The target was the exonuclease domain of the PolC-type DNA polymerase III from Halalkalibacterium halodurans.

Target sequence: FVVFDVETTGLSAVYNKIIELAAVKVKNGEIIDRFERFADPHEPLTNTIIELTGITDDMLKGQPEVEQVLNEFHAFIGDAVLVAHNASFDMGFLNTGFQKMGLGEAKNPVIDTLELGRFLYPTLKNHRLNTLCKKFDIELVSHHRAIYDAEATGHLL

Starting minibinder, 67 residues: QSLDDLSPSEKADHRAYRRYGIKLFRAKNKKERRKYYNEAQKYFKKLPKWARNQLRLADKSLKIIAA

Folding the sequences together gives this model.
């Protein structure tokens, strides 16, 4: 499995850009590899995004272009099963980027831990990542960073 | 349609499907995952087509995990 998460400049895969892409490779319930990259969007972040993510313009300045990050990530994922929490959001950004680069959409199988959590545990008050982590005693680091969210999602599996 | 509209017998089959889905999700090895997936499928097949369609994404995920 490759479990991943993105932080973005906004909600639209068409108009907004990836600013952080992180993933863990999970085999037999263990994290065996990690991917972590910032991407320079070449535009200022809104105060809303800064407050939500804790990512600042200074953290992104001089980081690789999103195309370079996505090219490396395309190689990292190979043909693995992809896992994300609310996966349609993250896959939307990946596939929009891959199509712009001429790589086509990812054909990988996708598991959405939000949808699966709703099915398996319908009596929870909600199925946000922090709620599922609390149920299974999984540590979620408070930074709201893609690498920590990807690690926590990987432990749900 | 809603899964609340299932008959009492069909609701029991839905609950059994979900319980085996939980066993599959928590299983420690591939052999147990395949076993629980096969057990879950016995109950999934008893559900009406509209209910199976509403559960299609969950069932796809369970199938991938059991593979």
């Amino acid at each position: 499995f490759v479990v991943f998460d993105v932080e973005t400049t906004g909600l639209s895969a068409v108009y907004n850009k990836i600013i952080e892409l992180a993933a863990v490779k999970v085999k037999n319930g263990e994290i065996i590899d990690r991917f972590e990259r910032f991407a320079d969007p070449h535009e200022p972040l809104t105060n809303t995004i800064i407050e939500l993510t804790g990512i600042t313009d200074d953290m992104l300045k001089g980081q690789p272009e999103v195309e370079q990050v996505l090219n490396e990530f395309h190689a990292f994922i190979g043909d693995a099963v992809l896992v994300a929490h609310n996966a349609s959001f993250d896959m939307g950004f990946l596939n929009t980027g891959f199509q712009k680069m001429g790589l086509g959409e990812a054909k990988n199988p996708v598991i959405d831990t939000l949808e699966l959590g709703r099915f398996l545990y319908p009596t929870l008050k909600n199925h946000r990542l922090n709620t599922l982590c609390k149920k299974f005693d999984i540590e979620l680091v408070s930074h709201h960073r893609a690498i920590y969210d990807a690690e926590a999602t990987g432990h749900l599996l | 349609q809603s899964l609340d509209d299932l008959s009492p017998s069909e609701k029991a089959d839905h609950r059994a499907y979900r319980r085996y889905g939980i066993k599959l999700f928590r299983a420690k090895n591939k052999k147990e995952r395949r076993k629980y997936y096969n057990e879950a499928q016995k109950y999934f097949k008893k559900l009406p087509k509209w209910a199976r369609n509403q559960l299609r994404l969950a069932d796809k995920s369970l199938k991938i995990i059991a593979a």

All structures and effects described here were computed, and none was measured in an experiment.

## Trial 1: Gly21, Phe25 and Ala58

The binder received three replacements: Gly21 to Ile, Phe25 to Ile and Ala58 to Ser. On the target, Gly21 had grazed Leu120, Phe25 had rested against Leu116, Leu120 and Leu156, and Ala58 had touched Phe119. The result was a large predicted loss, so the starting design remained the reference, the best design so far. No reliable binding mode emerged. Lost aromatic contact and crowding at position 21 were both plausible causes.

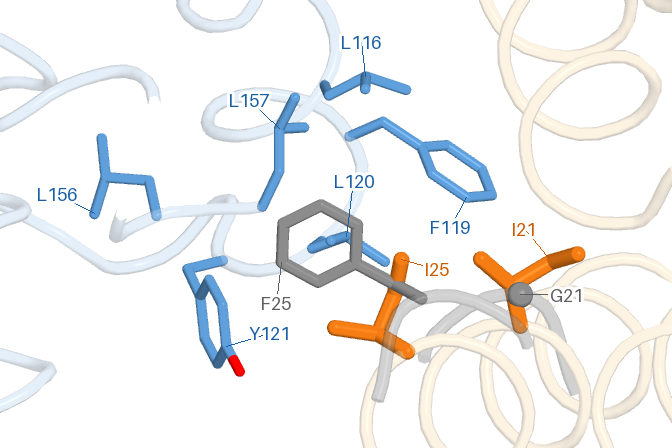
Phe25 to Ile and Gly21 to Ile, with old side chains gray, new ones orange and target residues, including Leu116, Leu120 and Leu156, blue. Throughout, dashed lines are the polar contacts of just the one model drawn; only those that persist from model to model count as bonds in the text.

## Trial 2: Arg18, Ile22 and Phe25

Arg18 to Thr, Ile22 to Val and Phe25 to Val all altered the binder's first helix. The old residues had shared target Leu120, with Arg18 also reaching Phe119 and Pro122, and Ile22 reaching Tyr121. Predicted affinity decreased sharply. The binder could not be placed with confidence, perhaps because three shorter side chains covered this hydrophobic patch poorly.

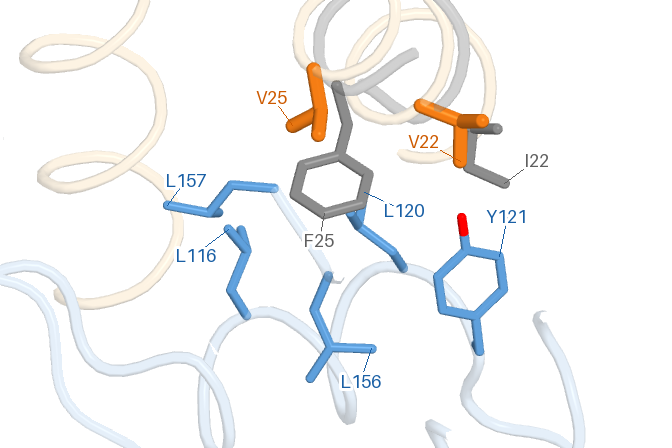
Phe25 to Val and Ile22 to Val near target Leu116, Leu120 and Tyr121.

## Trial 3: Gly21

Gly21 to Ala added a methyl group where the binder had skimmed target Leu120. The prediction was essentially unchanged, and the reference kept glycine. Ala21 met target Phe119 while binder Ser61 lost contact with target Leu116, possibly an even trade.

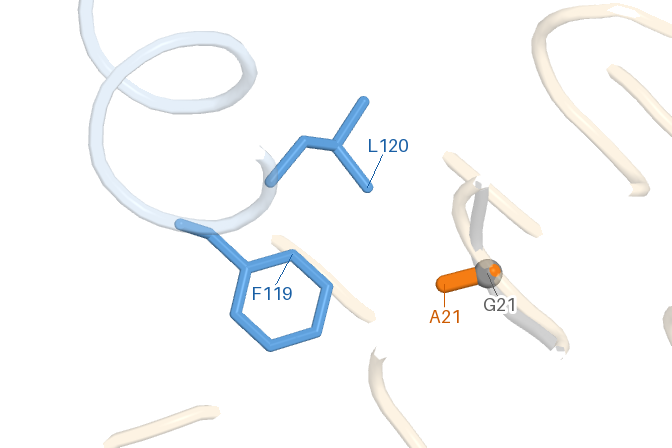
Gly21 to Ala beside target Phe119 and Leu120.

## Trial 4: Arg18, Arg26 and Asn53

Next came Arg18 to Ala, Arg26 to Lys and Asn53 to Ile. Arg18 had lain across target Phe119, Leu120 and Pro122, Arg26 had touched target Phe136, and Asn53 had no lasting partner. The variant came out far behind in the prediction, without a dependable structure for the complex. Arginine's long carbon stem can cover hydrophobic surface, so trimming Arg18 may have contributed.

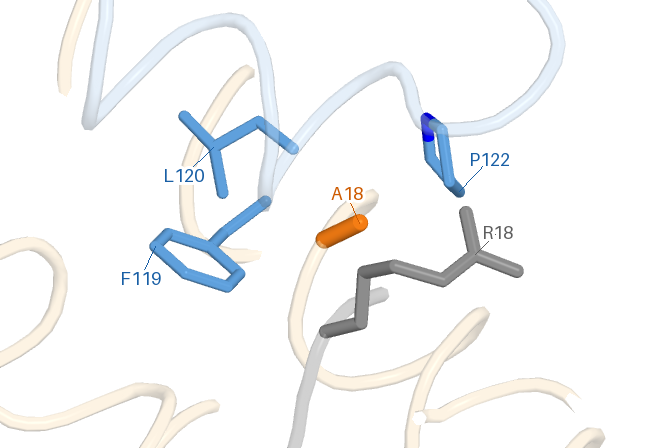
Arg18 to Ala with target Phe119, Leu120 and Pro122.

## Trial 5: Arg18, Phe25 and Ser61

This trial combined Arg18 to Ser, Phe25 to Gly and Ser61 to Ile. The first two residues had covered the patch around target Leu120, while Ser61, on the binder's third helix, had met target Ile111 and Leu116. The design was predicted to bind much more weakly, and its placement was uncertain. Glycine removed a whole side chain and may also have loosened the helix.

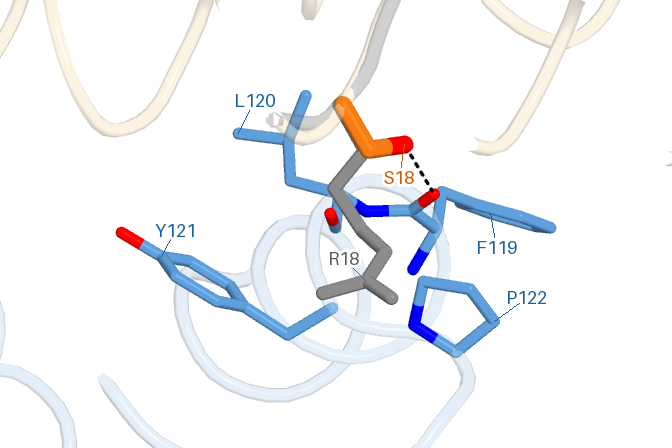
Arg18 to Ser near target Phe119 and Pro122, with the old binder overlaid on the new pose.

## Trial 6: Leu57, Ala58 and Ser61

Leu57 to Phe, Ala58 to Phe and Ser61 to Ile enlarged three side chains on the third helix. Leu57 had brushed target Glu115, Ala58 had faced target Phe119, and Ser61 had touched target Ile111 and Leu116. A large predicted loss followed. No convincing complex formed in the model, suggesting that this face of the helix lacked room for the combined bulk.

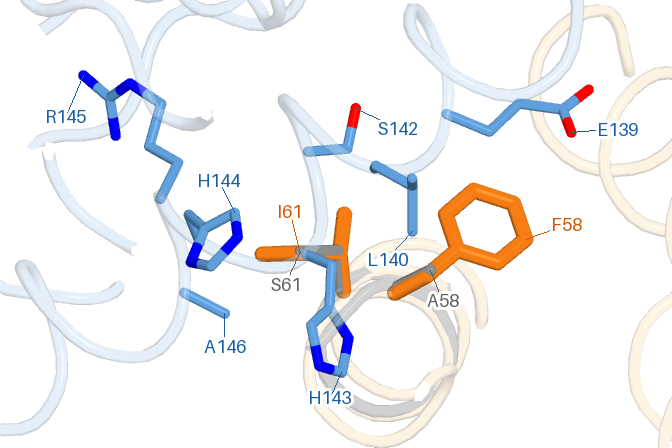
Ser61 to Ile and Ala58 to Phe near target His143, His144 and Arg145, with the old binder overlaid on the new pose.

## Trial 7: Asn29, Ser61 and Ile65

The replacements were Asn29 to Ser, Ser61 to Asn and Ile65 to Leu. Asn29, in a loop, had made no consistent contact, whereas Ser61 and Ile65 had both leaned on target Ile111. Predicted affinity increased, and this design became the reference.

Asn61 hydrogen-bonded to the target's Glu115 and Asp112 backbone while keeping contact with Leu116. Leu65 reached target Phe1 as well as Ile111. Elsewhere, binder Phe25 met target Tyr121, and binder Lys28 hydrogen-bonded to the backbone of target Leu157. An amide probably suited this polar spot beside the hydrophobic patch, though no replacement could be credited alone.

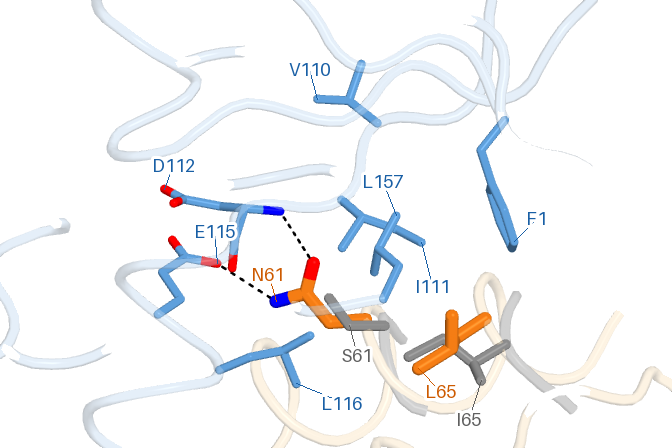
Ser61 to Asn and Ile65 to Leu with target Phe1, Ile111, Asp112 and Glu115.

## Trial 8: Tyr17, Arg26 and Asn61

Tyr17 to Phe, Arg26 to Val and Asn61 to Tyr changed residues that had engaged target Phe119, Phe136 and the Asp112 and Glu115 pair, respectively. The prediction put this variant far behind the reference, with no trustworthy contacts to inspect. Tyrosine may have been too large to reproduce asparagine's hydrogen bonds.

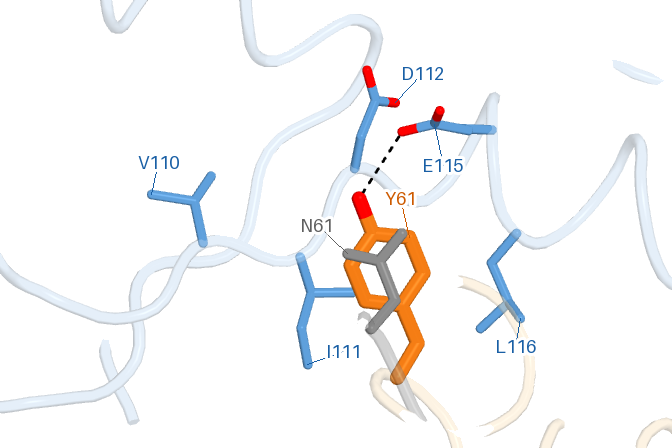
Asn61 to Tyr beside target Asp112, Glu115 and Leu116.

## Trial 9: Ala58

Ala58 to Tyr was made alone, where the binder's methyl group had sat against target Phe119. Predicted affinity fell steeply, and the binder found no well-defined position. The ring most likely could not fit where the helix approached the target so closely.

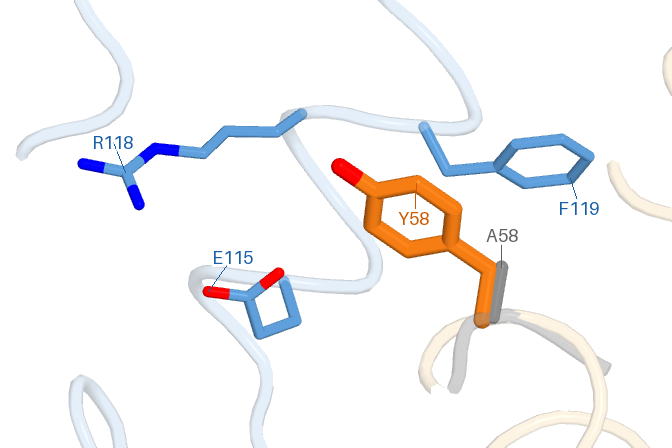
Ala58 to Tyr with target Glu115, Arg118 and Phe119.

## Trial 10: Leu57

Leu57 to Ile reshaped a side chain that had only grazed target Glu115. The variant came out about level in the prediction and was not kept. Ile57 remained marginal. The hydrogen bonds from binder Lys28 and Asn61 disappeared, so the contacts did not explain the tie.

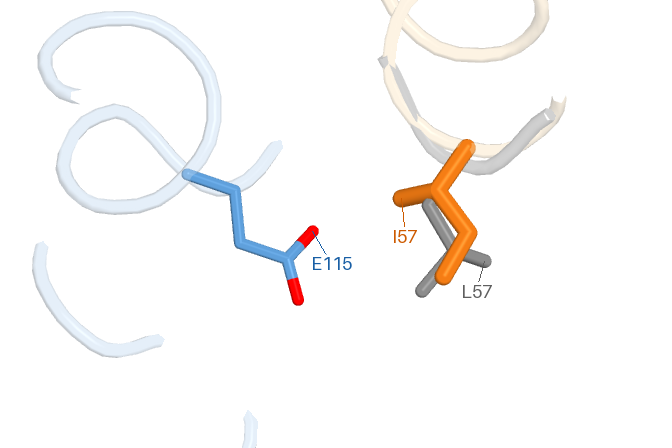
Leu57 to Ile beside target Glu115.

## Trial 11: Asp59

Asp59 to Glu lengthened a third-helix residue that had no regular contact with the target. It brought a predicted gain and entered the reference. Glu59 also lacked a target partner, but binder Lys60 formed a salt bridge with target Glu115, and binder Lys28 touched target Gly29. The benefit was probably indirect, perhaps reflecting glutamate's greater preference for helices.

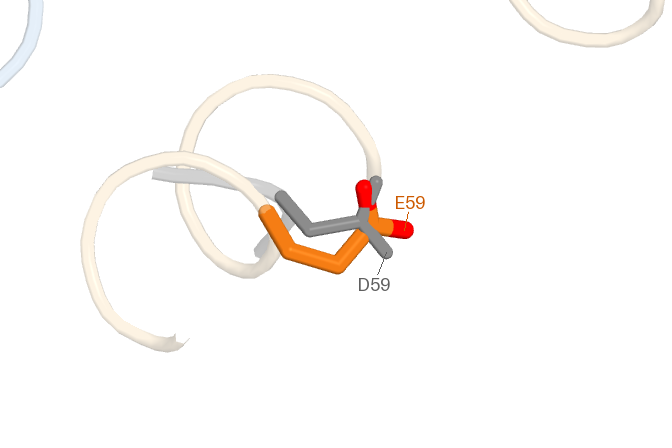
Asp59 to Glu, with no target residue near enough to show.

## Trial 12: His14, Leu57 and Lys60

His14 to Leu, Leu57 to Ile and Lys60 to Arg came together. His14 had brushed target Phe119, while Leu57 now rested on target Glu115, the salt-bridge partner of Lys60. Predicted affinity hardly moved, and the reference stood.

Leu14 and Ile57 behaved like their predecessors, but Arg60 lost the bridge and only skimmed target Val110. Other contacts may have compensated, including a new hydrogen bond from binder Arg18 to the backbone of target Phe119.

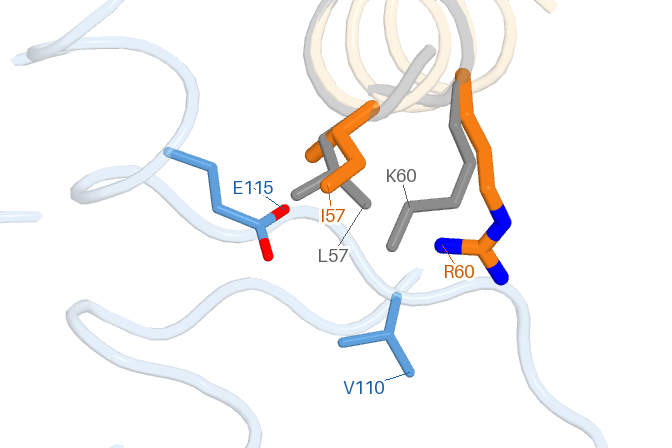
Leu57 to Ile and Lys60 to Arg with target Val110 and Glu115.

## Trial 13: Arg26, Lys45 and Leu57

Arg26 to Gln was joined by Lys45 to Ser and Leu57 to Ile. Arg26 had touched target Phe136 and Leu57 target Glu115, while Lys45 had no stable partner. There was no clear predicted gain or loss, so nothing was carried forward. Gln26 only grazed target Tyr121 and Phe136, and binder Phe25 lost contact with that tyrosine. Close contact with Phe136 seemed dispensable.

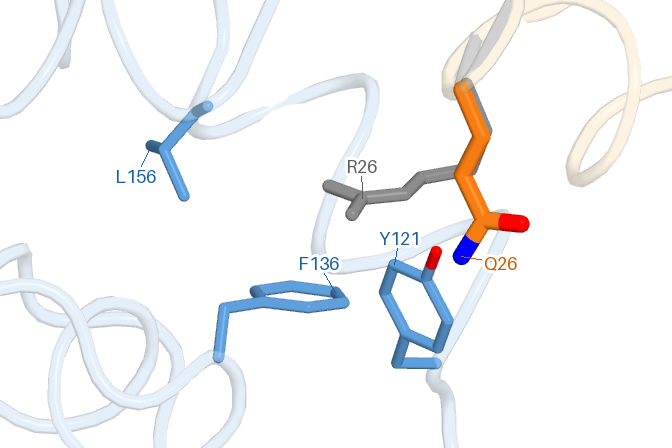
Arg26 to Gln near target Tyr121, Phe136 and Leu156.

## Trial 14: Arg26, Gln54 and Lys60

Arg26 to Gln returned with Gln54 to Asn and Lys60 to Arg. Arg26 had met target Phe136, Lys60 had paired with target Glu115, and Gln54 had made no persistent contact. This design was predicted to bind slightly more tightly and became the reference. Gln26 again made only glancing contact and Asn54 had no regular partner, but this time Arg60 kept the salt bridge. These contacts left the small gain unexplained.

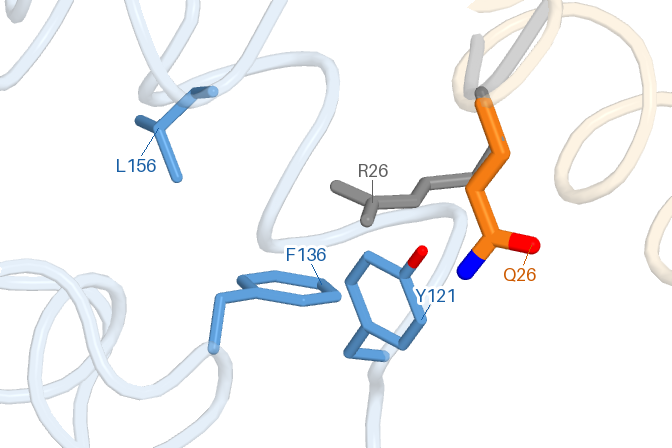
Arg26 to Gln alongside target Tyr121 and Phe136.

## Trial 15: Ala58 again

Ala58 to Leu changed only the small residue facing target Phe119. The predicted loss was large. Leu58 reached both Phe119 and Leu120 on the target, and binder Arg18 and Gln26 gained hydrogen bonds, yet binder Tyr17, Arg18 and Leu55 all lost contact with Phe119. Leucine apparently acted as a wedge, gaining contact at its neighbors' expense. As with tyrosine, size was the likely problem.

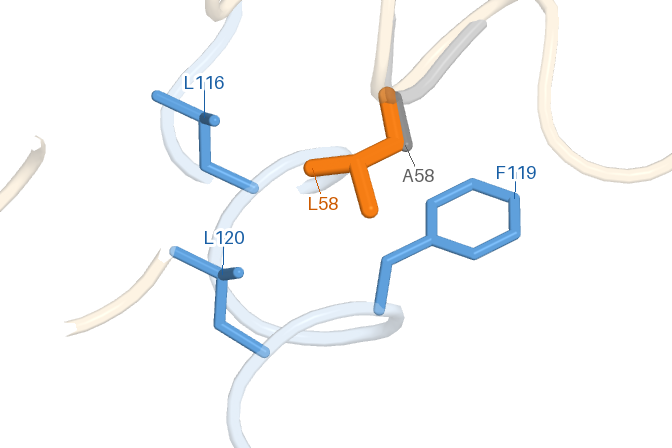
Ala58 to Leu with target Leu116, Phe119 and Leu120.

## Trial 16: Phe25, Arg33 and Asn61

The binder took on Phe25 to Ala, Arg33 to Leu and Asn61 to Glu. Phe25 had covered the target's leucine patch, Arg33 had touched target Phe1, and Asn61 had hydrogen-bonded to target Asp112 and Glu115. Predicted affinity decreased greatly, leaving the binding mode unresolved. Removing the ring and placing a negative charge near two acidic residues could each have hurt.

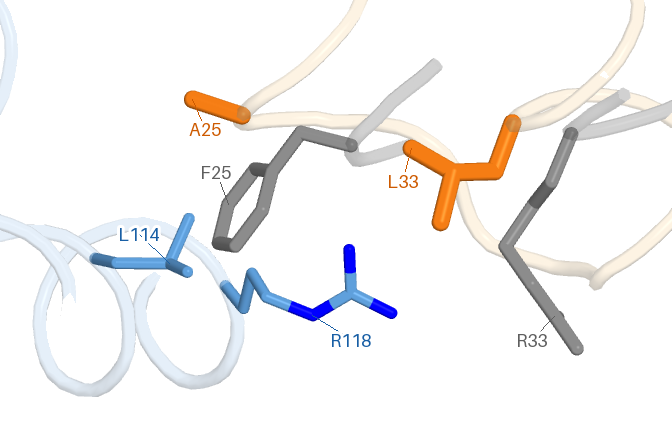
Phe25 to Ala and Arg33 to Leu near target Leu114 and Arg118, with the old binder overlaid on the new pose.

## Trial 17: Phe25, Asn54 and Asn61

Phe25 to Leu, Asn54 to Lys and Asn61 to Ile altered, respectively, the ring on the target's leucines, a residue without a regular partner and the amide beside target Glu115. The design came out far behind in the prediction and could not be positioned reliably. Leucine may have covered too little surface, and isoleucine's side chain could offer no hydrogen bonds.

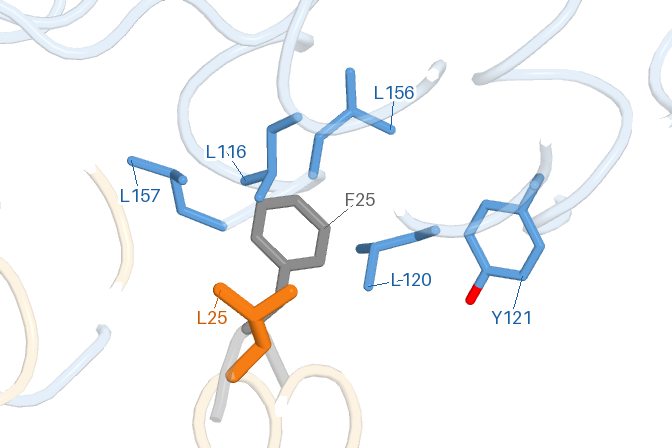
Phe25 to Leu among target Leu116, Leu120, Tyr121 and Leu156.

## Trial 18: Arg18, Gly21 and Gln26

Arg18 to Ala was combined with Gly21 to Ala and Gln26 to Arg. Arg18 had spanned target Phe119, Leu120 and Pro122, while the other two had made only light contact. The variant was predicted to bind far more weakly, with no settled placement. Since Ala21 and Arg26 had been tolerated earlier, losing Arg18 was the likeliest cause.

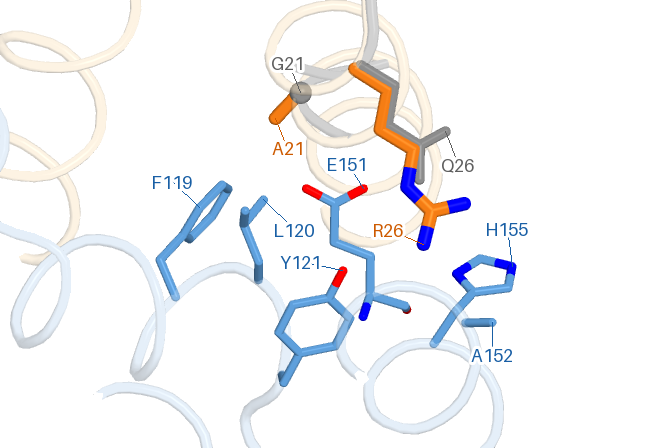
Gln26 to Arg and Gly21 to Ala near target Leu120, Tyr121 and His155, with the old binder overlaid on the new pose.

## What the predictions favored

The best design came from trial 14 and was predicted to bind far more tightly than the start. It carried Arg26 to Gln, Asn29 to Ser, Gln54 to Asn, Asp59 to Glu, Lys60 to Arg, Ser61 to Asn and Ile65 to Leu, and its interface was modelled with confidence.

Final sequence: QSLDDLSPSEKADHRAYRRYGIKLFQAKSKKERRKYYNEAQKYFKKLPKWARNNLRLAERNLKILAA

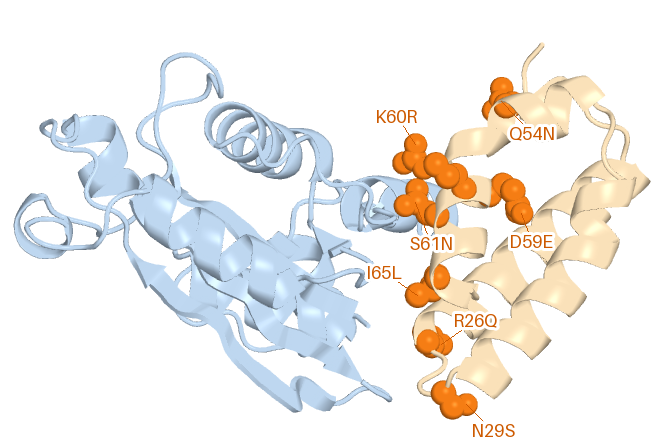
The final complex, with the target pale blue, the binder pale orange and side chains that differ from the start as orange spheres.

The predictions favored broad coverage of the target's hydrophobic surface. Binder Phe25 supplied an aromatic ring over target Leu116, Leu120, Tyr121 and Leu156, supported by binder Ile22 and Leu62. The long binder Arg18 joined Tyr17, Leu55 and a small Ala58 around target Phe119, while the aliphatic binder residues Ile64 and Leu65 covered target Ile111.

At the polar edge, the favored designs offered target Glu115 a neutral amide at binder position 61 and a positive charge at 60, with glutamate at 59 apparently helping indirectly. The clearest thing to avoid was bulk at position 58. Every combination that shortened Arg18, replaced Phe25 or put Ile, Tyr or Glu at position 61 also brought a large predicted loss, although none of those replacements was tested alone.